Designing a nanobody against a CDI immunity protein

The target is a CDI immunity protein domain-containing protein from Myxococcaceae.

Target sequence: MPRLSLVSDRDRLFPVQAFFNAINASEFVDTYRNLLNGIGYGFEGILSCEFPGSLDPWEERFDGVRFSIYEEEVIVDYSVFVRFALTWAQAHVKAWPEDKAELEAILKDLPGYLGL

Starting nanobody, numbered sequentially along the chain: DVQLVESGGGLVQPGGSLRLSCAASGRTFITLAMGWFRQAPGKAREFVVAISWDGGTKDAVSLEGRFTISRDNAKNTVYLQINSLRPEDTAVYYCASNVSLDNVDESGPENFDYWGQGTLVTVSS

Backbone model:
């Protein structure tokens, strides 16, 4: 299973790298379809990726994409989110070439508000 | 869908330089591989140079490194710098793109989904 090395836990983007690194190969395409359509995803109590559109009305709003690992979190803008997503997608298709066409199709449909 | 518009073509003297621009629209620029092709009168369209989403480049070996591609993600624009121009560089230059997770080692025109209208470069003899 191909994985990119995690950076040190002192790096402020550690929650982003940890999240993408945790996606199992068998779930990769389905997870990407949800994320790139702004649907949040999480690994029960450990790691999460959340979008403003999935917040309840009483929750504090944020701009961008929020990644968390335990108590540590970071909010990144959409260009950072997409850059990380492309990095892990490229690594995944090197190991699992049969997923390339579907991942490229998902990337073509990237929501307009991600503004790239 | 992606729309590509080339600019910067014109008449130049041999030995000169020229910079072409390709403006992309459609809000997916960062995911795009971008390339330049050219077509001289009566000849097949040929690969010039390409750049991947992460900045990796590949050029046609026969062009001896005289053609350099670069991208500016903030402006949704790719550039072609042409140095040491020769009369045989006279052609219509086309910008091309696709969404690709591969390195830019696939250089055939069949690997690009979107094409510009082209800009004419004429090198005087």
């Amino acid at each position: 299973m191909p994985r990119l090395s995690l950076v040190s836990d002192r790096d402020r983007l550690f929650p982003v790298q940890a999240f993408f690194n945790a996606i199992n190969a068998s779930e990769f395409v389905d997870t990407y379809r949800n994320l790139l359509n702004g649907i949040g995803y999480g690994f029960e109590g450990i790691l999460s990726c959340e979008f403003p559109g999935s917040l309840d009305p009483w929750e504090e709003r944020f701009d961008g994409v929020r990644f968390s690992i335990y108590e540590e979190e970071v909010i990144v803008d959409y260009s950072v989110f997409v850059r990380f997503a492309l990095t892990w997608a490229q690594a995944h298709v090197k190991a699992w070439p049969e997923d390339k066409a579907e991942l490229e199709a998902i990337l073509k449909d990237l929501p307009g508000y991600l503004g790239l | 869908d992606v729309q590509l518009v080339e600019s910067g073509g014109g008449l130049v003297q041999p030995g000169g330089s020229l910079r072409l621009s390709c403006a992309a629209s459609g809000r997916t620029f960062i995911t795009l591989a971008m390339g330049w092709f050219r077509q001289a009168p009566g000849k097949a369209r040929e690969f010039v140079v390409a750049i991947s989403w992460d900045g990796g480049t590949k050029d046609a070996v026969s062009l001896e490194g005289r053609f350099t591609i670069s991208r500016d993600n903030a402006k949704n624009t790719v550039y072609l710098q042409i140095n040491s121009l020769r009369p045989e560089d006279t052609a219509v230059y086309y910008c091309a793109s696709n969404v690709s997770l591969d390195n830019v080692d696939e250089s055939g025109p069949e690997n690009f989904d979107y094409w510009g209208q082209g800009t004419l470069v004429t090198v005087s003899s």

All structures and effects on binding here are a computer model's estimates, and none has been measured.

The first mutant changes the binder's Leu101 to Trp and Asn103 to Thr, both in CDR3. Relative to the starting design, it is predicted to bind worse. Neither molecule can be placed reliably on the target, so there are no contacts to explain the difference. The starting design remains the best so far.

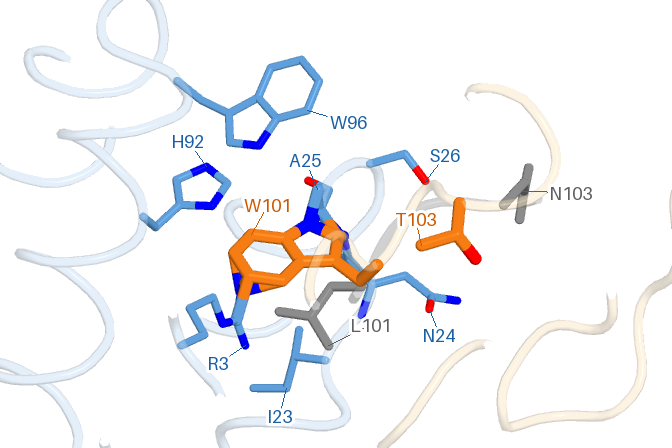
Leu101 to Trp and Asn103 to Thr near target Ile23, Asn24 and Trp96, with the old binder laid onto the new pose; old side chains are gray, new ones orange and target residues blue. The close-ups each come from a single predicted structure, whose polar contacts are dashed; some don't hold up in repeat predictions, and the text doesn't count them.

For Thr28 to Ala and Phe29 to Met, in the binder's CDR1, the computed result is weaker binding. The edits remove a hydroxyl group and an aromatic ring, but the binding position is again uncertain, so we cannot tie either loss to the interface. Both edits are dropped.

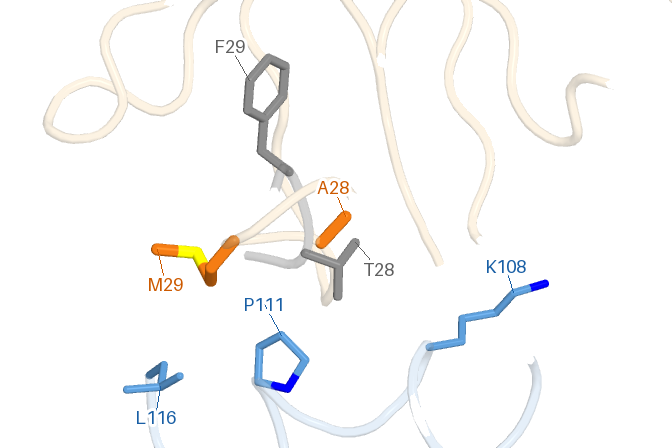
Thr28 to Ala and Phe29 to Met, with target Lys108, Pro111 and Leu116.

With Ser100 to Asp and Leu101 to Phe, the binder is expected to bind less avidly. This mutant adds a negative charge and an aromatic ring to CDR3. It still has no dependable placement from which to read a cause, and the starting design stays.

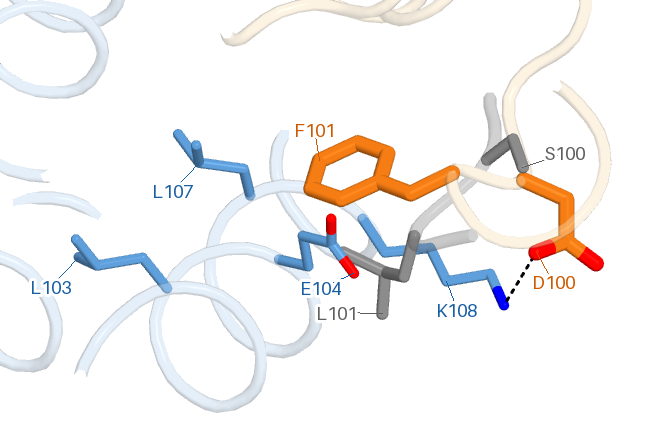
Ser100 to Asp and Leu101 to Phe near target Leu103, Glu104, Leu107 and Lys108, with the old binder laid onto the new pose.

The CDR1 edits Ile30 to Gln and Thr31 to Ile are predicted to strengthen binding. A credible pose now appears. The binder's Gln30 lies against target Ser79 and Val82 and forms a hydrogen bond to the Ser79 backbone, while its Ile31 rests on target Leu86 and Leu110. The polar and nonpolar positions have in effect traded places, which plausibly gives the amide a partner and the hydrocarbon a greasy surface. We cannot divide the credit, and both edits enter the best design so far.

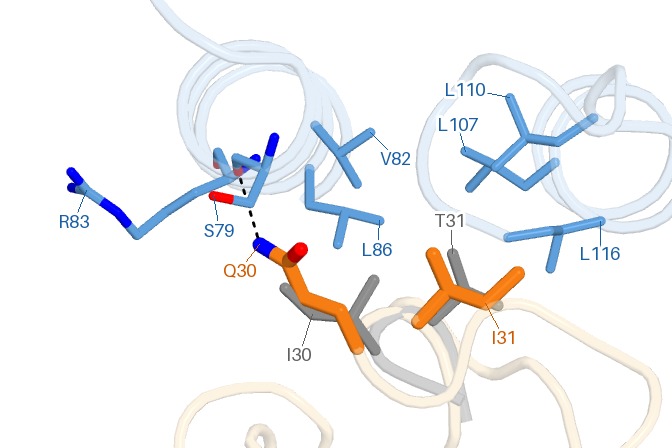
Ile30 to Gln and Thr31 to Ile, with target Ser79, Val82, Leu86 and Leu110.

Relative to that design, the mutant with Glu106 to Leu and Phe112 to Tyr is predicted to bind better. Neither of these CDR3 positions keeps a consistent contact with the target, before or after. The gains lie elsewhere: binder Asn98 forms a hydrogen bond to target Lys108, and binder Asp105 forms a salt bridge with target Lys100. The edits may act indirectly, by changing how the loop sits. Both are carried forward.

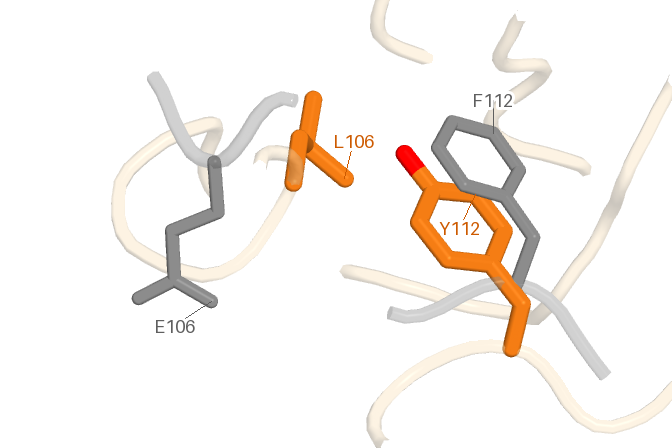
Glu106 to Leu and Phe112 to Tyr, with no target residue close enough to be drawn.

Trp53 to His in CDR2, together with Val99 to Leu in CDR3, is computed to give much weaker binding. In the best design so far, binder Trp53 covers target Leu86 and Thr87, and binder Val99 nestles against target Glu104, Leu107 and Lys108. The mutant loses its defined pose altogether. Histidine offers a smaller, more polar ring, and leucine reaches farther than valine, so either could spoil the fit against the target's helical surface. Neither is kept.

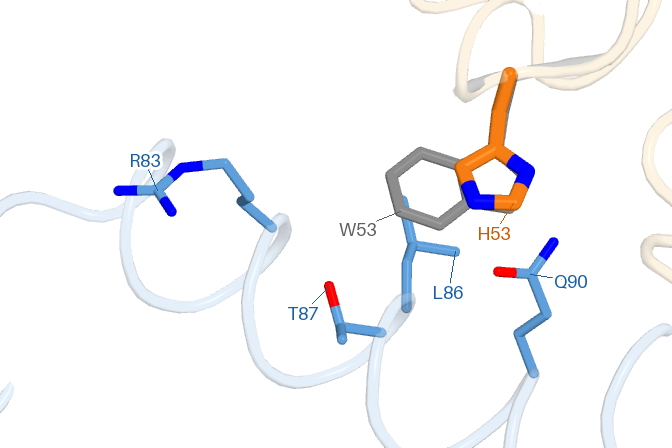
Trp53 to His near target Leu86, Thr87 and Gln90, with the mutant laid onto the earlier design's pose.

With Arg27 to Tyr in CDR1 and Trp53 to Tyr, the binder is expected to hold the target less tightly. Binder position 27 trades a hydrogen bond to the backbone of target Lys108 for contact with target Leu110 and Pro111. Binder Tyr53 still meets target Leu86 and hydrogen bonds to target Gln90, but leaves Thr87. Elsewhere, the binder's Gln30 loses its bond to target Ser79 and its contact with Val82, its Leu101 loses a backbone hydrogen bond to target Gln90, and its Asp102 approaches the similarly charged target Glu104. These costs seem to outweigh the new contacts, and the mutant is set aside.

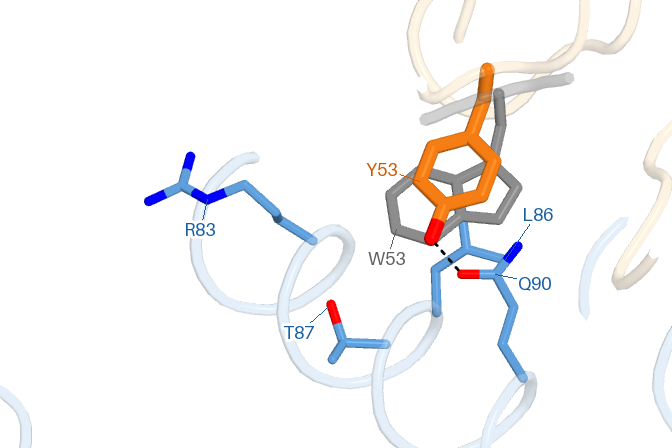
Trp53 to Tyr, with target Arg83, Leu86, Thr87 and Gln90.

The binder edits Gln30 to Met and Val99 to His are expected to weaken binding. The pose shifts: Met30, lacking glutamine's amide, leaves target Ser79 and Val82 for Leu107 and Lys108, where binder Val99 used to sit, and His99 only grazes target Glu104. Binder Leu32 gains contact with target Leu86 and binder Trp53 bonds to target Gln90, but CDR3 loses its polar links to target Gln90, Lys100 and Lys108. The new arrangement apparently does not repay those losses, and the best design so far is unchanged.

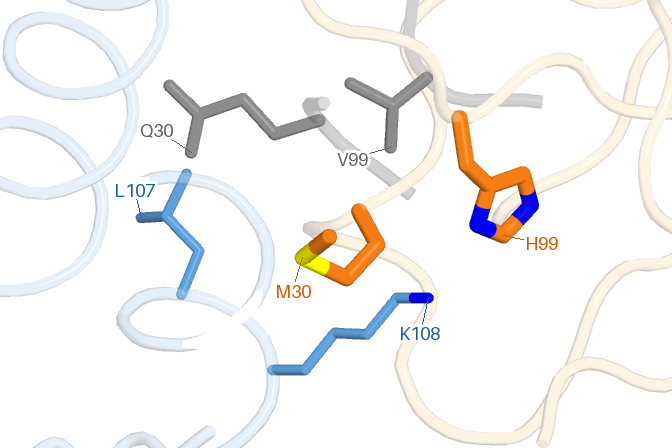
Gln30 to Met and Val99 to His near target Leu107 and Lys108, with the old binder laid onto the new pose.

Compared with the best design so far, the CDR3 mutant with Asn98 to Leu, Asn103 to Tyr and Val104 to Asp is predicted to bind better. None of the new side chains holds a lasting contact, and Leu98 gives up the hydrogen bond to target Lys108. Around target Gln90, binder Trp53 gains a hydrogen bond, and binder Leu101 exchanges its backbone bond for close packing. Binder Asp105 also moves near target Glu104, an unfavorable pairing of charges. The loop may settle better overall, though these mixed changes do not clearly explain the result. All three edits are carried forward.

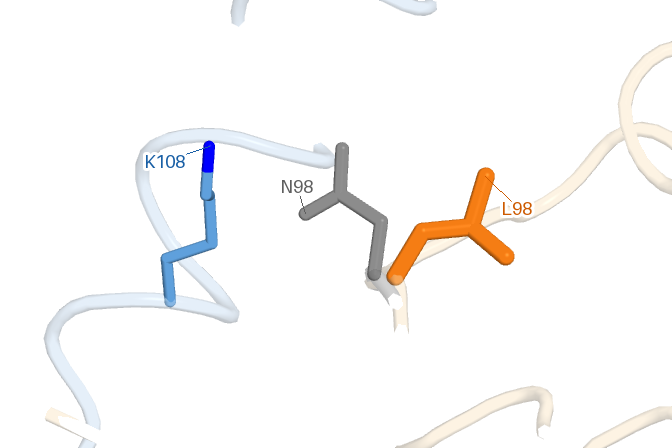
Asn98 to Leu, with target Lys108.

For Arg27 to Tyr with Asp54 to Gly, the computed binding is weaker. Binder Arg27 by now only brushes target Pro111, whereas Tyr27 lies against target Lys108 and Pro111 and bonds to the Lys108 backbone. In CDR2, Gly54 loses the faint contact that aspartate made with target Gln90. The contacts alone would suggest a gain, so they do not account for the outcome; glycine may make the loop too flexible. The edits are not retained.

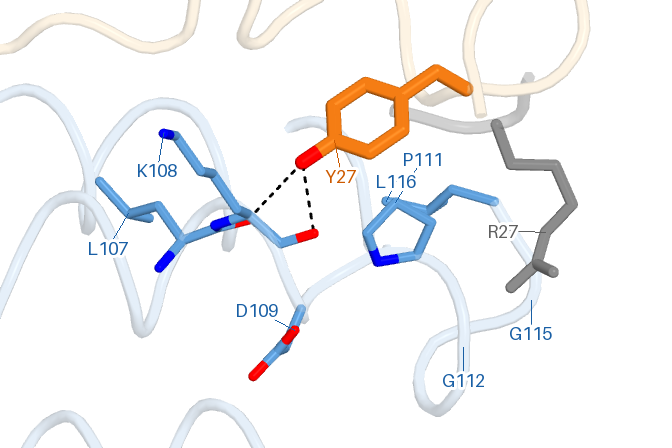
Arg27 to Tyr, with target Leu107, Lys108 and Pro111.

With Val99 to Ile and Leu101 to Ile, the binder is expected to bind far less avidly. Its Leu101 normally sits among target Ala89, Gln90, Val93, Leu103, Glu104 and Leu107, with a backbone hydrogen bond to Glu104. Ile101 loses that bond and the Leu107 contact, while Ile99 keeps only a light touch on target Leu107 and Lys108. Binder Gln30 also lets go of target Val82 and the Ser79 backbone, and binder Trp53 loses its bond to target Gln90. Both edits preserve hydrophobicity, so shape is the likely problem: isoleucine is larger than valine and branches nearer the backbone than leucine. Both are discarded.

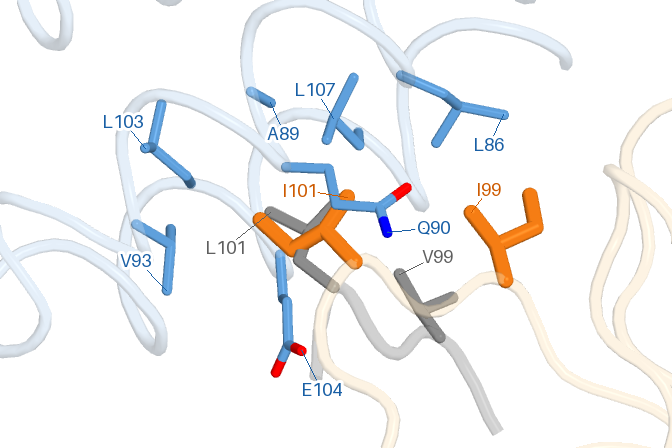
Val99 to Ile and Leu101 to Ile, with target Ala89, Gln90, Val93, Leu103, Glu104 and Leu107.

The CDR2 edits Ser52 to Val, Trp53 to Ile and Asp54 to Pro are predicted to weaken binding greatly. Beforehand, binder Trp53 spans target Leu86, Thr87 and Gln90 and hydrogen bonds to Gln90, which its two neighbors only skim. Afterward, no reliable pose remains. Isoleucine has neither the broad ring nor the hydrogen bond donor of tryptophan, and proline may distort the loop. The best design so far stands.

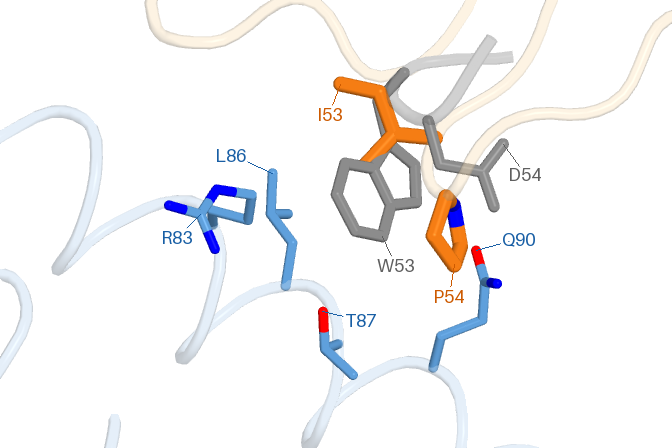
Trp53 to Ile and Asp54 to Pro near target Leu86, Thr87 and Gln90, with the mutant laid onto the earlier design's pose.

Relative to the best design so far, the mutant with Arg27 to Asp, Gln30 to Trp and Asp105 to Trp is predicted to bind much worse. The model can no longer settle on a placement. Binder Arg27 had little contact to lose, but bulky rings now replace both the amide that bonded to target Ser79 and the carboxylate that paired with target Lys100. Those losses are plausible causes, and none of the edits is adopted.

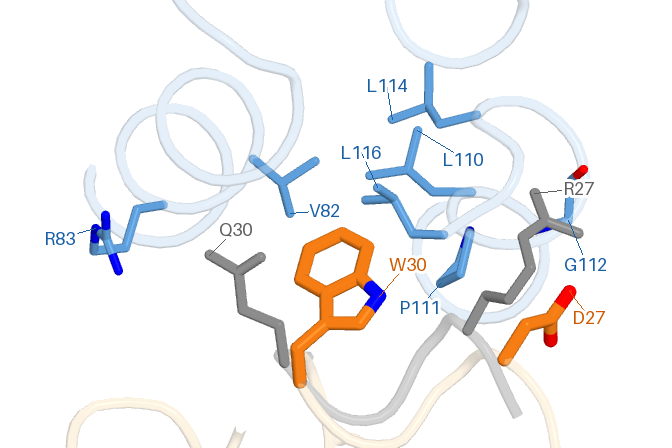
Arg27 to Asp and Gln30 to Trp, with target Val82, Arg83, Leu110 and Pro111.

Ile31 to Leu with Leu101 to Val is computed to give far weaker binding, and the pose again becomes uncertain. Binder Ile31 had rested on target Leu86, and leucine presents a different shape there. At binder position 101, valine is shorter than leucine and may fail to fill the space lined by target Ala89, Val93, Leu103 and Leu107. We cannot separate the two effects, and the earlier residues stay.

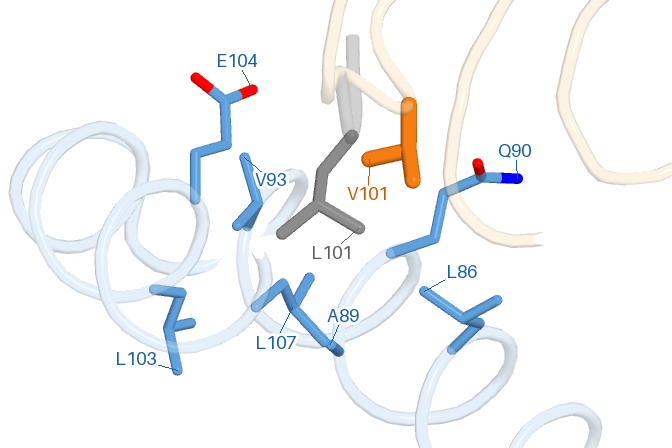
Leu101 to Val near target Ala89, Val93, Leu103 and Leu107, with the mutant laid onto the earlier design's pose.

With Val99 to Ser, Ser100 to Thr and Asp105 to Arg, the binder is expected to bind much less tightly. Its Thr100 turns a slight contact with target Glu104 into a hydrogen bond, and its Arg105 forms a salt bridge with that glutamate in place of the one to target Lys100. However, binder Ser99 loses valine's snug fit against target Leu107 and Lys108, and binder Leu101 parts from target Leu103. Added polar bonds seem a poor exchange for this nonpolar packing. The mutant is dropped.

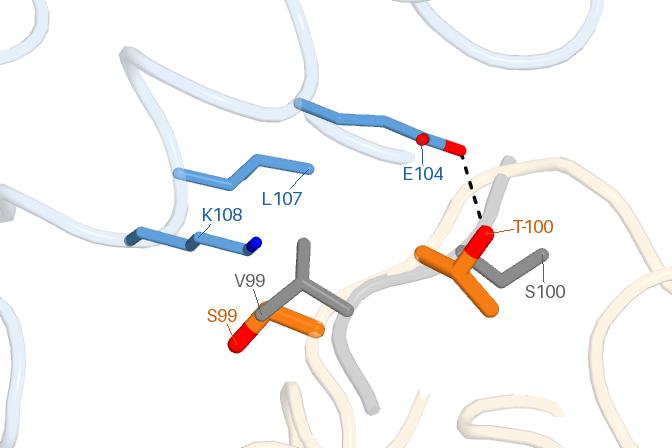
Val99 to Ser and Ser100 to Thr, with target Glu104, Leu107 and Lys108.

Changing the binder's Trp53 to Met and, in CDR3, Asp113 to Tyr is expected to weaken binding sharply. Met53 keeps target Leu86 but loses Thr87 and Gln90, including the hydrogen bond. Binder Asp113 had formed a salt bridge with target Lys108, which neutral Tyr113 hardly reaches. Binder Gln30 also slips off target Val82. Either the lost ring or the lost charge could explain the decline, and neither edit is kept.

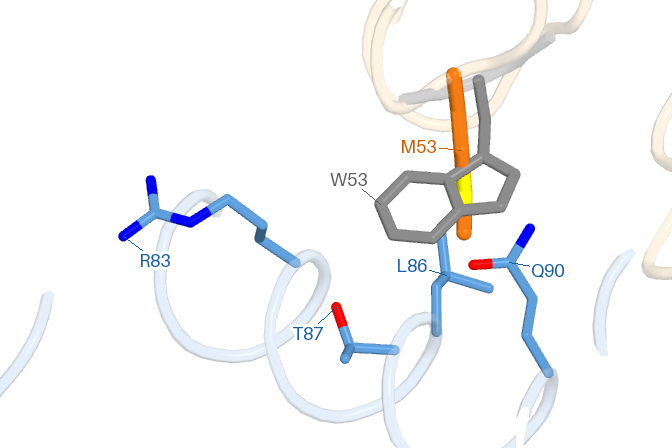
Trp53 to Met, with target Leu86, Thr87 and Gln90.

Against the best design so far, the mutant with Arg27 to His and Asp105 to Leu is predicted to bind far worse. Binder His27 lies against target Lys108 and Pro111 and bonds to the Lys108 backbone, and binder Ser100 gains a hydrogen bond to target Glu104. But binder Leu105 cannot form the salt bridge and scarcely meets target Lys100, and binder Leu101 again loses target Leu103. Since that also happened with Arg105, the aspartate may help hold CDR3 in place. The edits are set aside.

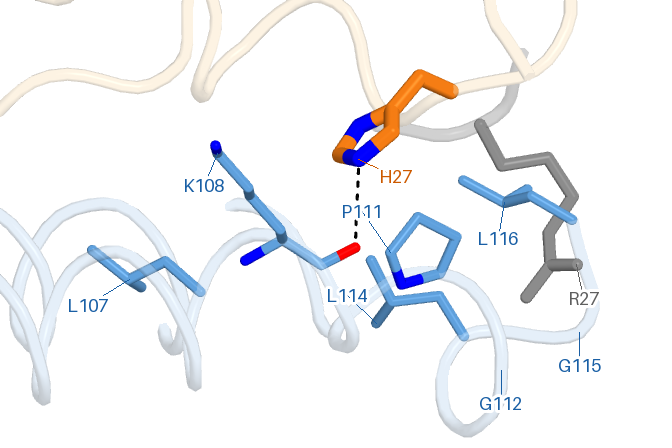
Arg27 to His, with target Leu107, Lys108 and Pro111.

For Asp54 to Glu and Val99 to Tyr, the computed result is much weaker binding. Binder Glu54 touches target Gln90 as lightly as aspartate did. Binder Tyr99 retains target Lys108 but loses Leu107, and binder Gln30 loses both its bond to target Ser79 and its contact with Val82. The large ring may fit poorly where valine sat and disturb CDR1. This mutant is not carried forward.

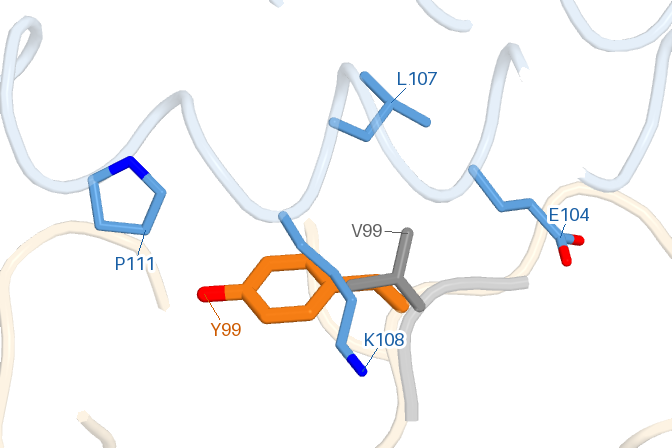
Val99 to Tyr, with target Glu104, Leu107 and Lys108.

The best design overall therefore carries Ile30 to Gln, Thr31 to Ile, Asn98 to Leu, Asn103 to Tyr, Val104 to Asp, Glu106 to Leu and Phe112 to Tyr. It is predicted to bind far better than the starting nanobody, with moderate confidence in the interface.

Final sequence: DVQLVESGGGLVQPGGSLRLSCAASGRTFQILAMGWFRQAPGKAREFVVAISWDGGTKDAVSLEGRFTISRDNAKNTVYLQINSLRPEDTAVYYCASLVSLDYDDLSGPENYDYWGQGTLVTVSS

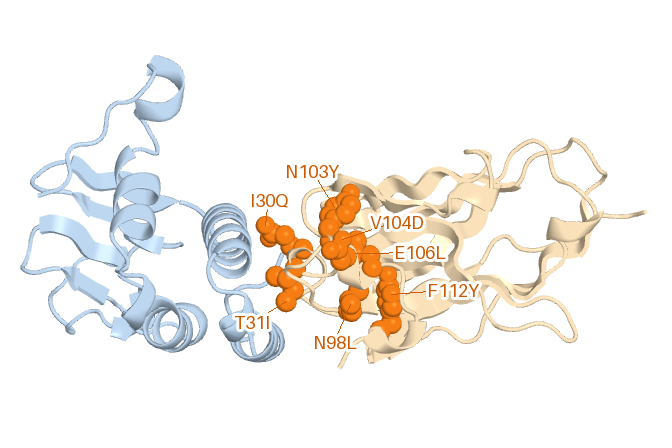
The whole final complex, with the target pale blue, the binder pale orange and the side chains that differ from the start as orange spheres.

What does this target want from a binder? Every mutant combines edits, so preferences at single positions are inferences. The predictions favor closely fitted nonpolar side chains on the target's helical face: leucine at binder position 101 among target Ala89, Val93, Leu103 and Leu107, compact valine at 99 against target Leu107 and Lys108, and isoleucine at 31 on target Leu86. They favor tryptophan at binder position 53, which both covers target Leu86 and Thr87 and bonds to Gln90, and glutamine at 30 for the backbone of target Ser79. They also favor acidic residues facing the target's lysines, with binder Asp102 and Asp105 at Lys100 and binder Asp113 at Lys108.

The predictions argue against resizing or reshaping binder residues 99 and 101, even conservatively, against a smaller side chain at 53, and against giving up the amide at 30 or those salt bridges. Mutants that add contacts at binder position 27 show no net benefit. The modelled gains from CDR3 come instead from edits at positions that end up without lasting target contact, while the residues that carry the interface stay in place.